The target was small ribosomal subunit protein cS23 from Euglena myxocylindracea: MQKFVWKVVCLENKIAICLDQQLADKTSPVTEYFFWPQSDAWDELNKLLESKPWITLSNRIFVLNILTDLINYWDEKKSFDQSDWPLLKEKFPDVVFIYIK

The starting binder was an antibody Fv: VH: QVQLVQSGAEVKKPGASVKVSCKGSGYTFTRSYMHWVRQAPGQRLEWIGEIFPGDSNTKYNQKFKGRVTLTVDISASTAYMELSSLRSEDTAVYYCARRDPRTYGLIWGQGTLVTVSS VL: DVVMTQSPLSLPVTPGEPASISCRSSQSLVIGKGVYQLNWYLQKPGQSPQLLIYGGPVRASGVPDRFSGSGSGTDFTLKISRVEAEDVGVYYCMQNFQKPYTFGQGTKVEIK

A model of the two together, with the target as the first chain:
């Protein structure tokens, strides 16, 4: 089973998003960082993942559904700060938040 | 394994309220949306609304015009749906359903028949 | 609201033969290339609905290979390559693209 993890940097007025692949006890990059909402990070990430033949459709949908939930929540809030951290961990237990300003 | 166990059937008069419970197990209750869906005899499945137990944030189908309230009791891992001002058209089987965040698929409870009759 | 329309509403089948159910949405459910917010459920007699297909074409865990989903834009199809007696029940498509989430009318599959 393929394992993937989203990594997210929470910045003022945007989030930066990339996907890593979990390989045993370490990760390796699958994508570069894309920014939301200044670019359509969802569409860019979907296209990039679809172009990688070793990523199964079911795993791509798994990670994209988590990303969709994250982006929709960001769009409701428009920013994340440190007071959001407990709820972000509840909503997105499989996302690694690298920085929340 | 995910299981949702709902409260038993109810018979109500028009104008009354009903509160259906749904106890979840086999997953982290605070980390999954709980949905409510109903099916009246001969009718489509209808989405009523959703609640995220972690913050009690709700979204409702406008069709129910503020007659529905979704709540949770985190300590009991139980979600509740209360429907007020009951009409005969509200006679239906009411389901709770847990949304899997990876598939967006629903895992449904057994259903609760609510009968509204004079 | 996104209107979901299924056809046929009643589908009598002979075991061993293929079956096909159509679902059409009033607007596109596509959120990216090859990804659409359309699920299929089967409600067997006396049971609650069970997930068959999610994300458009993906089979849920434990669902036999005879079930497949396909579609594009607003037109979606569930196929059963060889119907078995245990496949009887009502099949529903559901969009989870836009709230309120909505279902098709259901397609009753029964043995003739």
């Amino acid at each position: 089973m393929q394992k993937f993890v989203w990594k997210v940097v929470c910045l003022e007025n945007k989030i930066a998003i990339c996907l890593d692949q979990q390989l045993a006890d370490k990760t390796s990059p699958v994508t570069e960082y894309f920014f939301w909402p200044q670019s359509d990070a969802w569409d860019e990430l979907n296209k990039l993942l679809e172009s990688k033949p070793w990523i199964t459709l079911s795993n791509r949908i798994f990670v994209l559904n988590i990303l969709t939930d994250l982006i929709n929540y960001w769009d409701e809030k428009k920013s994340f700060d440190q007071s959001d951290w407990p709820l972000l961990k509840e909503k997105f237990p499989d996302v690694v938040f690298i920085y929340i300003k | 394994q995910v299981q949702l166990v709902q409260s038993g059937a109810e018979v109500k008069k028009p104008g009354a309220s009903v509160k259906v419970s749904c106890k979840g197990s086999g997953y982290t209750f605070t980390r999954s949306y709980m949905h409510w869906v109903r099916q009246a005899p001969g009718q489509r499945l209808e989405w009523i609304g959703e609640i995220f137990p972690g913050d009690s944030n709700t979204k409702y189908n406008q069709k129910f015009k503020g007659r529905v309230t979704l709540t949770v009791d985190i300590s009991a891992s139980t979600a509740y749906m209360e429907l007020s001002s009951l009409r005969s058209e509200d006679t239906a089987v009411y389901y709770c359903a847990r949304r899997d965040p990876r598939t967006y698929g629903l895992i449904w409870g057994q259903g609760t028949l609510v009968t509204v009759s004079s | 609201d996104v209107v979901m329309t299924q056809s046929p509403l009643s589908l009598p089948v002979t075991p061993g033969e293929p079956a096909s159910i159509s679902c059409r949405s009033s607007q596109s459910l596509v959120i990216g290339k090859g990804v659409y917010q359309l699920n299929w459920y089967l409600q067997k007699p006396g049971q609650s609905p069970q997930l068959l297909i999610y994300g458009g074409p993906v089979r849920a865990s434990g669902v036999p290979d005879r079930f497949s989903g396909s579609g594009s834009g607003t037109d979606f199809t569930l196929k059963i390559s060889r119907v078995e007696a245990e496949d009887v029940g009502v099949y529903y498509c559901m969009q989870n693209f836009q709230k309120p989430y909505t279902f098709g009318q259901g397609t009753k599959v029964e043995i003739k």

The site was largely helical. The heavy chain faced a charged region that included target Asp69, Glu90 and Lys91, while the light chain covered hydrophobic side chains including target Trp42, Leu57 and Ile61. Binder residues are labelled heavy or light and numbered sequentially along each chain; residues without a chain label belong to the target. All structures and binding changes were predicted by a computational model, and none was measured. Each variant was built on and compared with the parent sequence, the best design up to that point.

## Variant 1

Heavy P101A and light Q37K altered residues that only grazed the target around Asn65, while light N96Y and K99L replaced residues with no stable contact. Predicted binding was probably reduced, and the parent sequence was kept. The new side chains made marginal contact at most, and heavy Arg102 lost its backbone hydrogen bond to Asn65. Removing the proline may have loosened heavy CDR3.

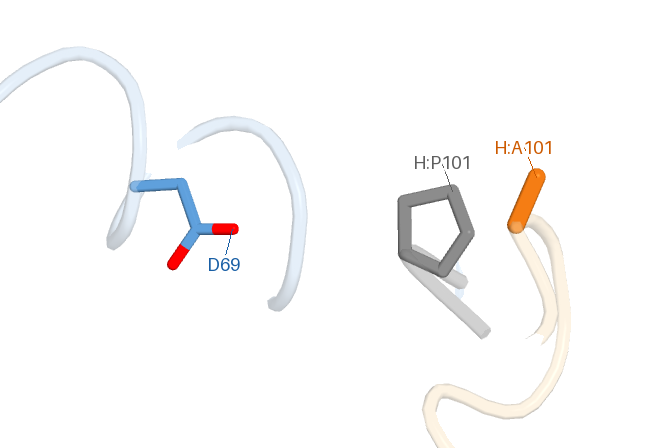
Heavy P101A is shown near target Asp69, with the old side chain gray, the new one orange and the target blue. Throughout, dashed lines are the polar contacts of just the one model drawn; some don't hold up in repeat predictions, and the text doesn't count them.

## Variant 2

Heavy T30K, D55R and R102V replaced residues that had, respectively, hydrogen-bonded to Glu90 and formed salt bridges with Lys91 and Asp94. The calculation disfavored the set. Heavy Arg55 lay against Pro86 and Leu87 and heavy Val102 against Phe62, but those polar links disappeared, as did the bridge from heavy Arg31 to Glu90. Lost charge pairing was a plausible cause.

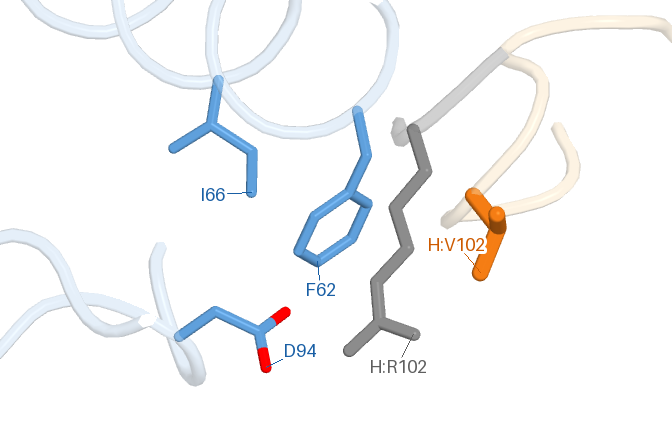
Heavy R102V is shown with target Phe62, Ile66 and Asp94.

## Variant 3

Heavy Y104S removed a tyrosine that packed against and hydrogen-bonded to Asn65 and Asp69, and light K33Y replaced a lysine paired with Glu50. Predicted affinity decreased sharply. Heavy Ser104 scarcely reached Asn65, and light Tyr33 stayed against Glu50 without a salt bridge. Either the missing ring or the missing charge could have been responsible.

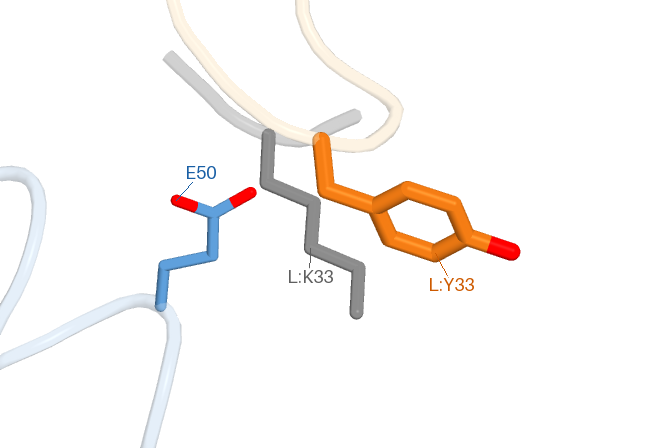
Light K33Y appears beside target Glu50, with the old binder overlaid on the new pose.

## Variant 4

Heavy R31F and R99K changed the salt-bridge partners of Glu90 and Asp69, heavy F52R replaced a ring resting on Lys91, and light V58L extended a residue touching Leu57 and Ser58. The predicted effect was strongly negative. The complex could not be modelled reliably, so lost pairing with Glu90 and repulsion from Lys91 remained conjectures.

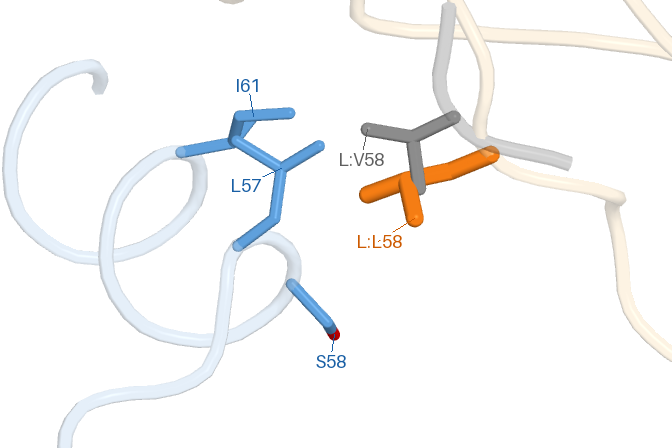
Light V58L is shown with target Leu57, Ser58 and Ile61.

## Variant 5

Light V58L, beside Leu57 and Ser58, was next paired with light I31L, at a position touching Trp42. Predicted binding was essentially unchanged, and neither substitution was retained. Light Leu58 additionally reached Ile61 and light Leu31 gained a backbone hydrogen bond to Asn46, while some heavy-chain contacts lapsed. Both leucines appeared tolerated, implicating the heavy substitutions in variant 4.

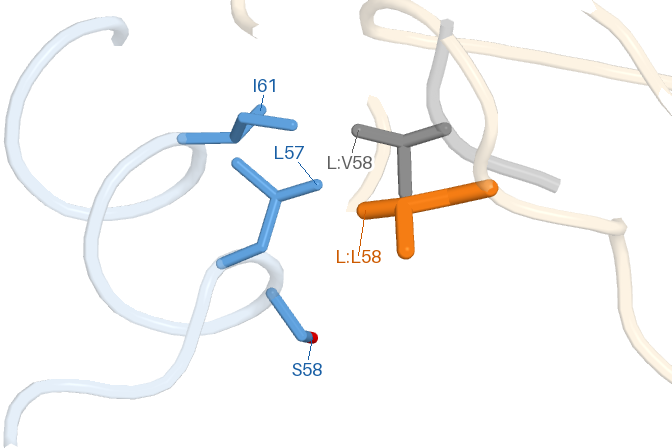
Target Leu57, Ser58 and Ile61 are drawn around light V58L.

## Variant 6

Heavy T30K and Y33E replaced hydrogen-bond partners of Glu90 and Lys91. Heavy G54W and D55F added rings beside Leu87, where the aspartate had also paired with Lys91. The combination was expected to reduce affinity greatly. Both rings met Glu90, but heavy Lys30 and Glu33 made no lasting contact and heavy Phe52 left Lys91. Added bulk apparently could not replace the polar network.

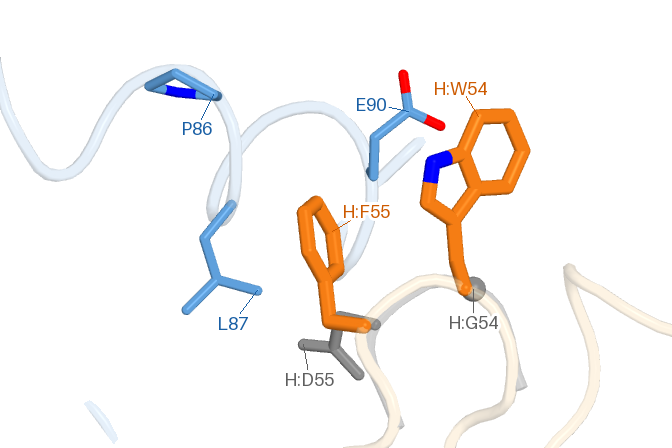
Heavy D55F and G54W appear with target Pro86, Leu87 and Glu90, the old binder overlaid on the new pose.

## Variant 7

Heavy T30Y replaced the threonine bonded to Glu90, and light V58W the valine against Leu57 and Ser58. The calculation strongly disfavored the pair and gave no dependable binding geometry. One or both positions may have lacked room for an aromatic ring.

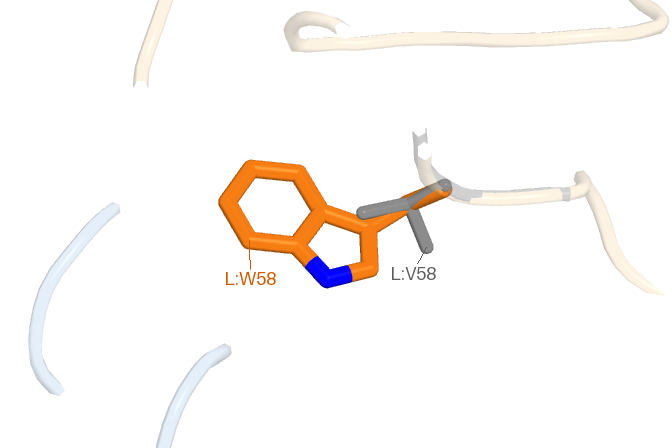
Light V58W is shown with the old binder overlaid on the new pose and no target residue near enough to draw.

## Variant 8

Heavy R102E reversed the charge of a residue contacting Phe62, Asn65 and Asp94. Light I31L and G32A changed residues that packed against or brushed Trp42, and light K99R lay outside the interface. Predicted affinity increased, and this variant became the parent sequence. Heavy Glu102 kept only the Phe62 contact, light Leu31 spanned Trp42 and Leu64, and light Ala32 met Asn46. The Asp94 salt bridge seemed dispensable, although this variant alone could not locate the benefit.

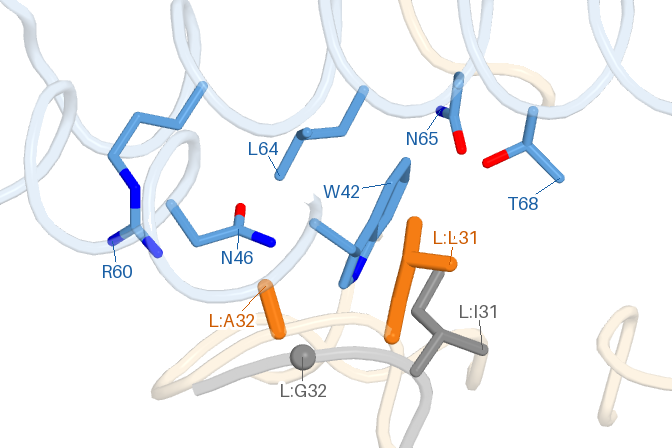
Light I31L and G32A are shown with target residues including Trp42, Asn46 and Leu64.

## Variant 9

Light L31I, A32G and R99K reverted the residues against Trp42, Leu64 and Asn46, along with the noncontacting arginine. The predicted effect was neutral, and the parent sequence stood. Light Ile31 still touched Trp42, while light Gly32 made only glancing contacts. Heavy R102E, now the sole difference from the start, therefore appeared to carry the earlier gain. Contacts did not explain why, since the glutamate here lost even its Phe62 packing.

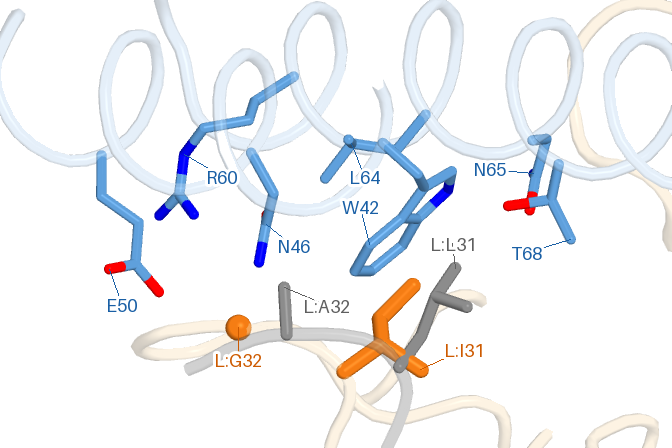
Light L31I and A32G appear with target residues including Trp42, Asn46 and Arg60.

## Variant 10

Heavy D55F removed the salt bridge to Lys91, and light L31M replaced the leucine against Trp42 and Leu64. Predicted binding was greatly reduced, and no reliable structure emerged. Every variant replacing heavy Asp55 had fared poorly, suggesting that its charge mattered, although it was never changed alone.

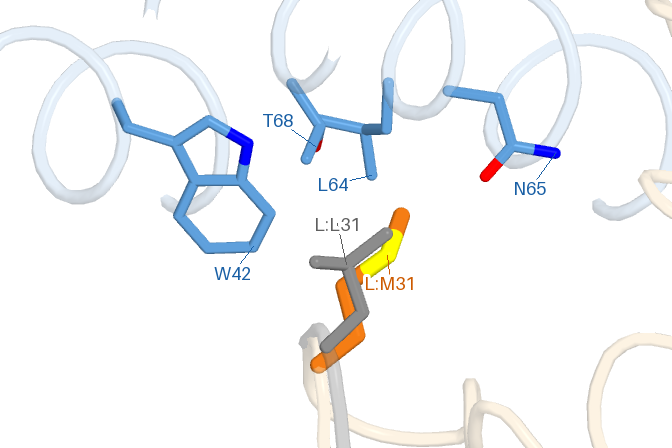
Light L31M is shown with target Trp42, Leu64, Asn65 and Thr68.

## Variant 11

Heavy S32G altered a noncontacting residue, and light A32S added a hydroxyl to the alanine against Asn46. The predicted effect was negative. Light Ser32 touched Trp42 and hydrogen-bonded to Asp43, while light Lys33 lost its packing with Glu50 and approached Lys47. This rearrangement of light CDR1 may have introduced charge repulsion.

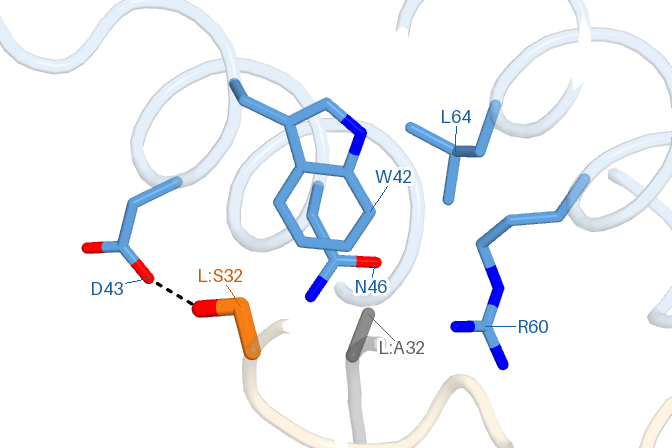
Light A32S appears with target residues including Trp42, Asp43 and Asn46.

## Variant 12

Light A32G removed the methyl group against Asn46, and light V30S, N96R and Q98K changed residues without persistent contacts. Predicted affinity stayed about level, so the parent sequence was kept. Light Arg96 formed a hydrogen bond to Asn65, possibly offset by lost packing at Leu64 and Phe62.

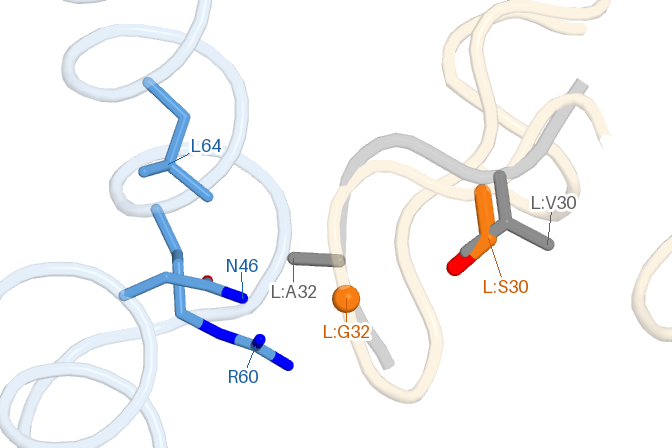
Light A32G and V30S are shown with target Asn46, Arg60 and Leu64.

## Variant 13

Heavy R31Y replaced the arginine paired with Glu90, heavy E102K and light P57A changed residues against Phe62 and Leu57, and heavy G105D altered a noncontacting glycine. The set was strongly disfavored by the calculation. Heavy Tyr31 kept its packing without the salt bridge, light Ala57 lost contact, and heavy Tyr104 released Asp69. A new bridge from heavy Lys102 to Asp94 apparently did not compensate.

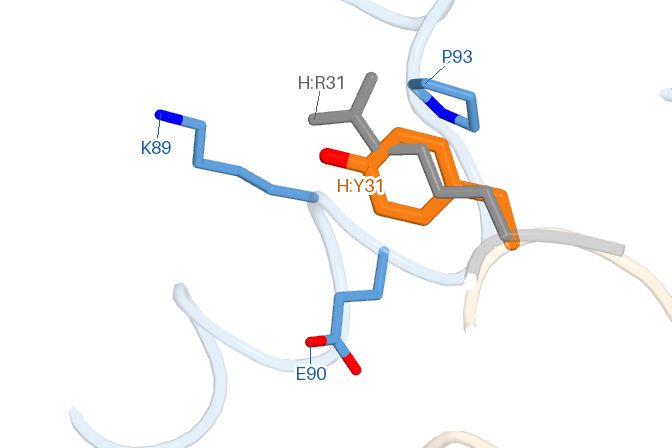
Heavy R31Y is shown with target Lys89, Glu90 and Pro93.

## Variant 14

Heavy E102R and Y104Q changed the residues covering Phe62, Asn65 and Asp69, and light L31H the one spanning Trp42 and Leu64. Predicted affinity decreased. Heavy Arg102 and light His31 still met Phe62 and Trp42, and heavy Gln104 hydrogen-bonded to Asn65 and Asp69. However, the binder shifted and lost its salt bridges to Lys91 and Glu76. Hydrogen bonding alone may not have replaced the tyrosine ring.

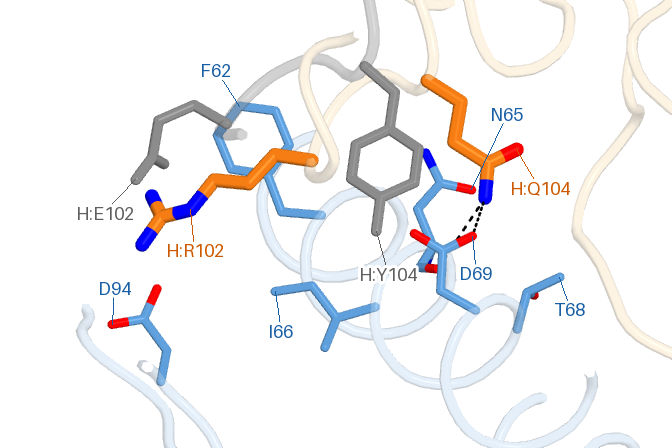
Heavy Y104Q and E102R appear with target residues including Phe62, Asn65 and Asp69.

## Variant 15

Heavy Y104N shortened the side chain against Asn65 and Asp69, while light G34F and G55S enlarged glycines that skimmed Leu57 and Ile61. The predicted effect was severely negative, and the binder's placement was uncertain. Loss of the tyrosine was again a candidate cause, as was crowding or backbone strain at the glycine positions.

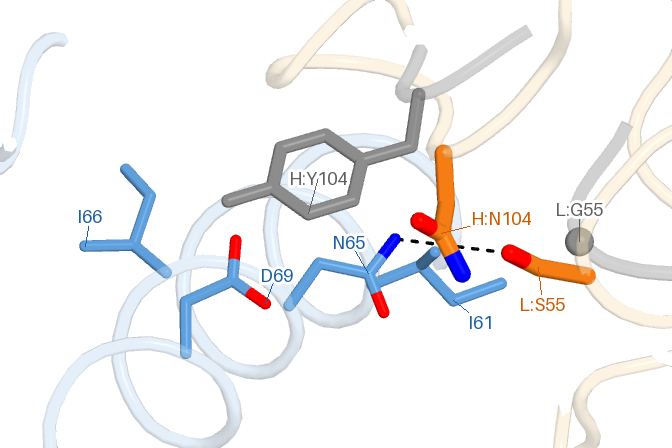
Heavy Y104N and light G55S are shown with target Ile61, Asn65, Ile66 and Asp69.

## Variant 16

Light V35I lengthened a valine against Ile61, and light N96R replaced a noncontacting asparagine. The pair was expected to enhance affinity and entered the parent sequence. Light Ile35 reached Leu57 and Arg60 as well as Ile61, and light Arg96 took over from light Gln37 in bonding to Asn65. Because light N96R had brought no net gain in variant 12, fuller hydrophobic packing was the likelier explanation, though neither substitution was isolated.

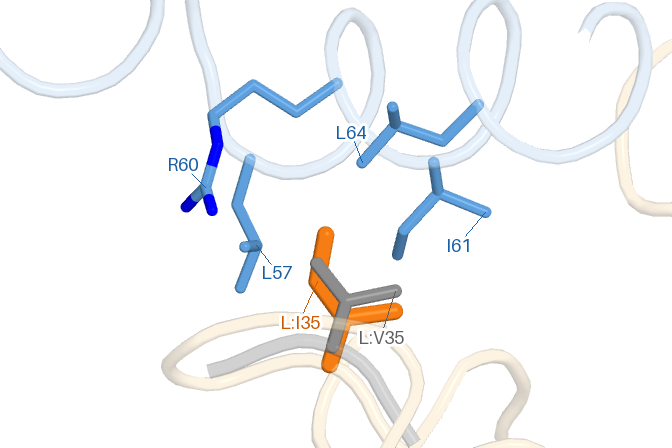
Light V35I is shown with target Leu57, Arg60, Ile61 and Leu64.

## Variant 17

Heavy G54A added a methyl group to a glycine that grazed Leu87, and light V30L and F97K changed residues with no stable contact. Predicted binding was slightly improved, and all three were retained. Heavy Ala54 packed against Glu90, the new light residues stayed out of contact, and heavy Lys59 lost its bridge to Glu76. The added packing may have contributed, but indirect light-chain effects could not be excluded.

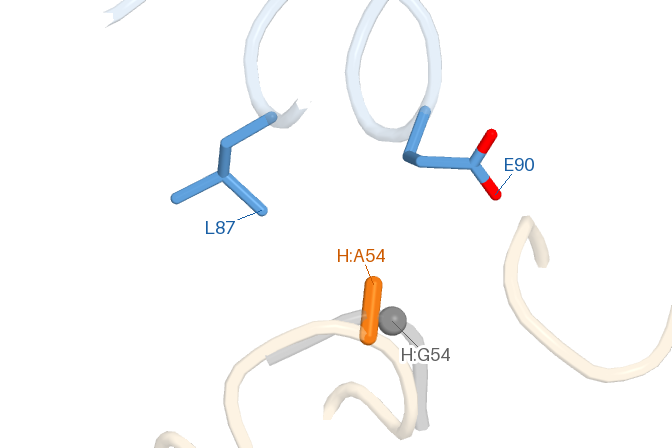
Heavy G54A is shown with target Leu87 and Glu90.

## Final design and site preferences

Variant 17 was the best design overall, with predicted binding far better than that of the start. It carried heavy G54A and R102E and light V30L, I31L, G32A, V35I, N96R, F97K and K99R, and its interface was modelled with confidence.

Its sequence was: VH: QVQLVQSGAEVKKPGASVKVSCKGSGYTFTRSYMHWVRQAPGQRLEWIGEIFPADSNTKYNQKFKGRVTLTVDISASTAYMELSSLRSEDTAVYYCARRDPETYGLIWGQGTLVTVSS VL: DVVMTQSPLSLPVTPGEPASISCRSSQSLLLAKGIYQLNWYLQKPGQSPQLLIYGGPVRASGVPDRFSGSGSGTDFTLKISRVEAEDVGVYYCMQRKQRPYTFGQGTKVEIK

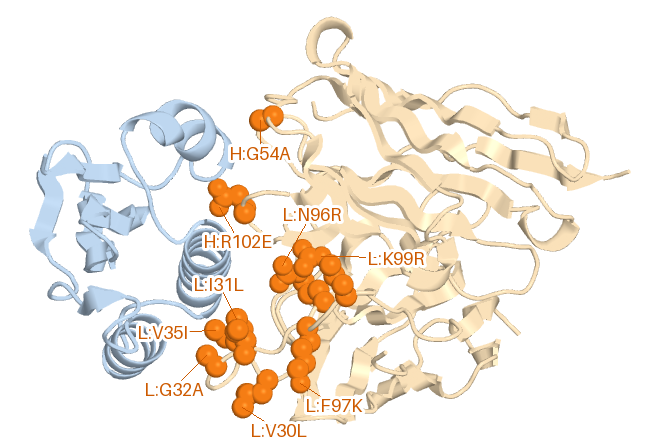
The final complex is shown with the target pale blue, the binder pale orange and side chains that differ from the start as orange spheres.

On the heavy chain, the predictions favored complementary polar groups: heavy Thr30 and Arg31 for target Glu90, heavy Asp55 for target Lys91, and heavy Arg99 for target Asp69. They also favored keeping the ring of heavy Phe52 against target Glu90 and Lys91, and that of heavy Tyr104 across target Asn65 and Asp69. These preferences were inferred from combined substitutions. The best-isolated one was for glutamate over arginine at heavy position 102, even at the cost of a salt bridge.

On the light chain, the predictions favored moderately sized aliphatic residues: leucine or isoleucine at position 31 against target Trp42, and isoleucine at 35, proline at 57 and valine or leucine at 58 around target Leu57 and Ile61. Light Lys33 was best kept beside target Glu50. Disfavored variants removed the charged partners of target Glu90 or Lys91, shortened heavy Tyr104, or placed large rings at small interface positions. Overall, the predictions favored preserving the polar anchors and adding hydrophobic bulk about one carbon at a time.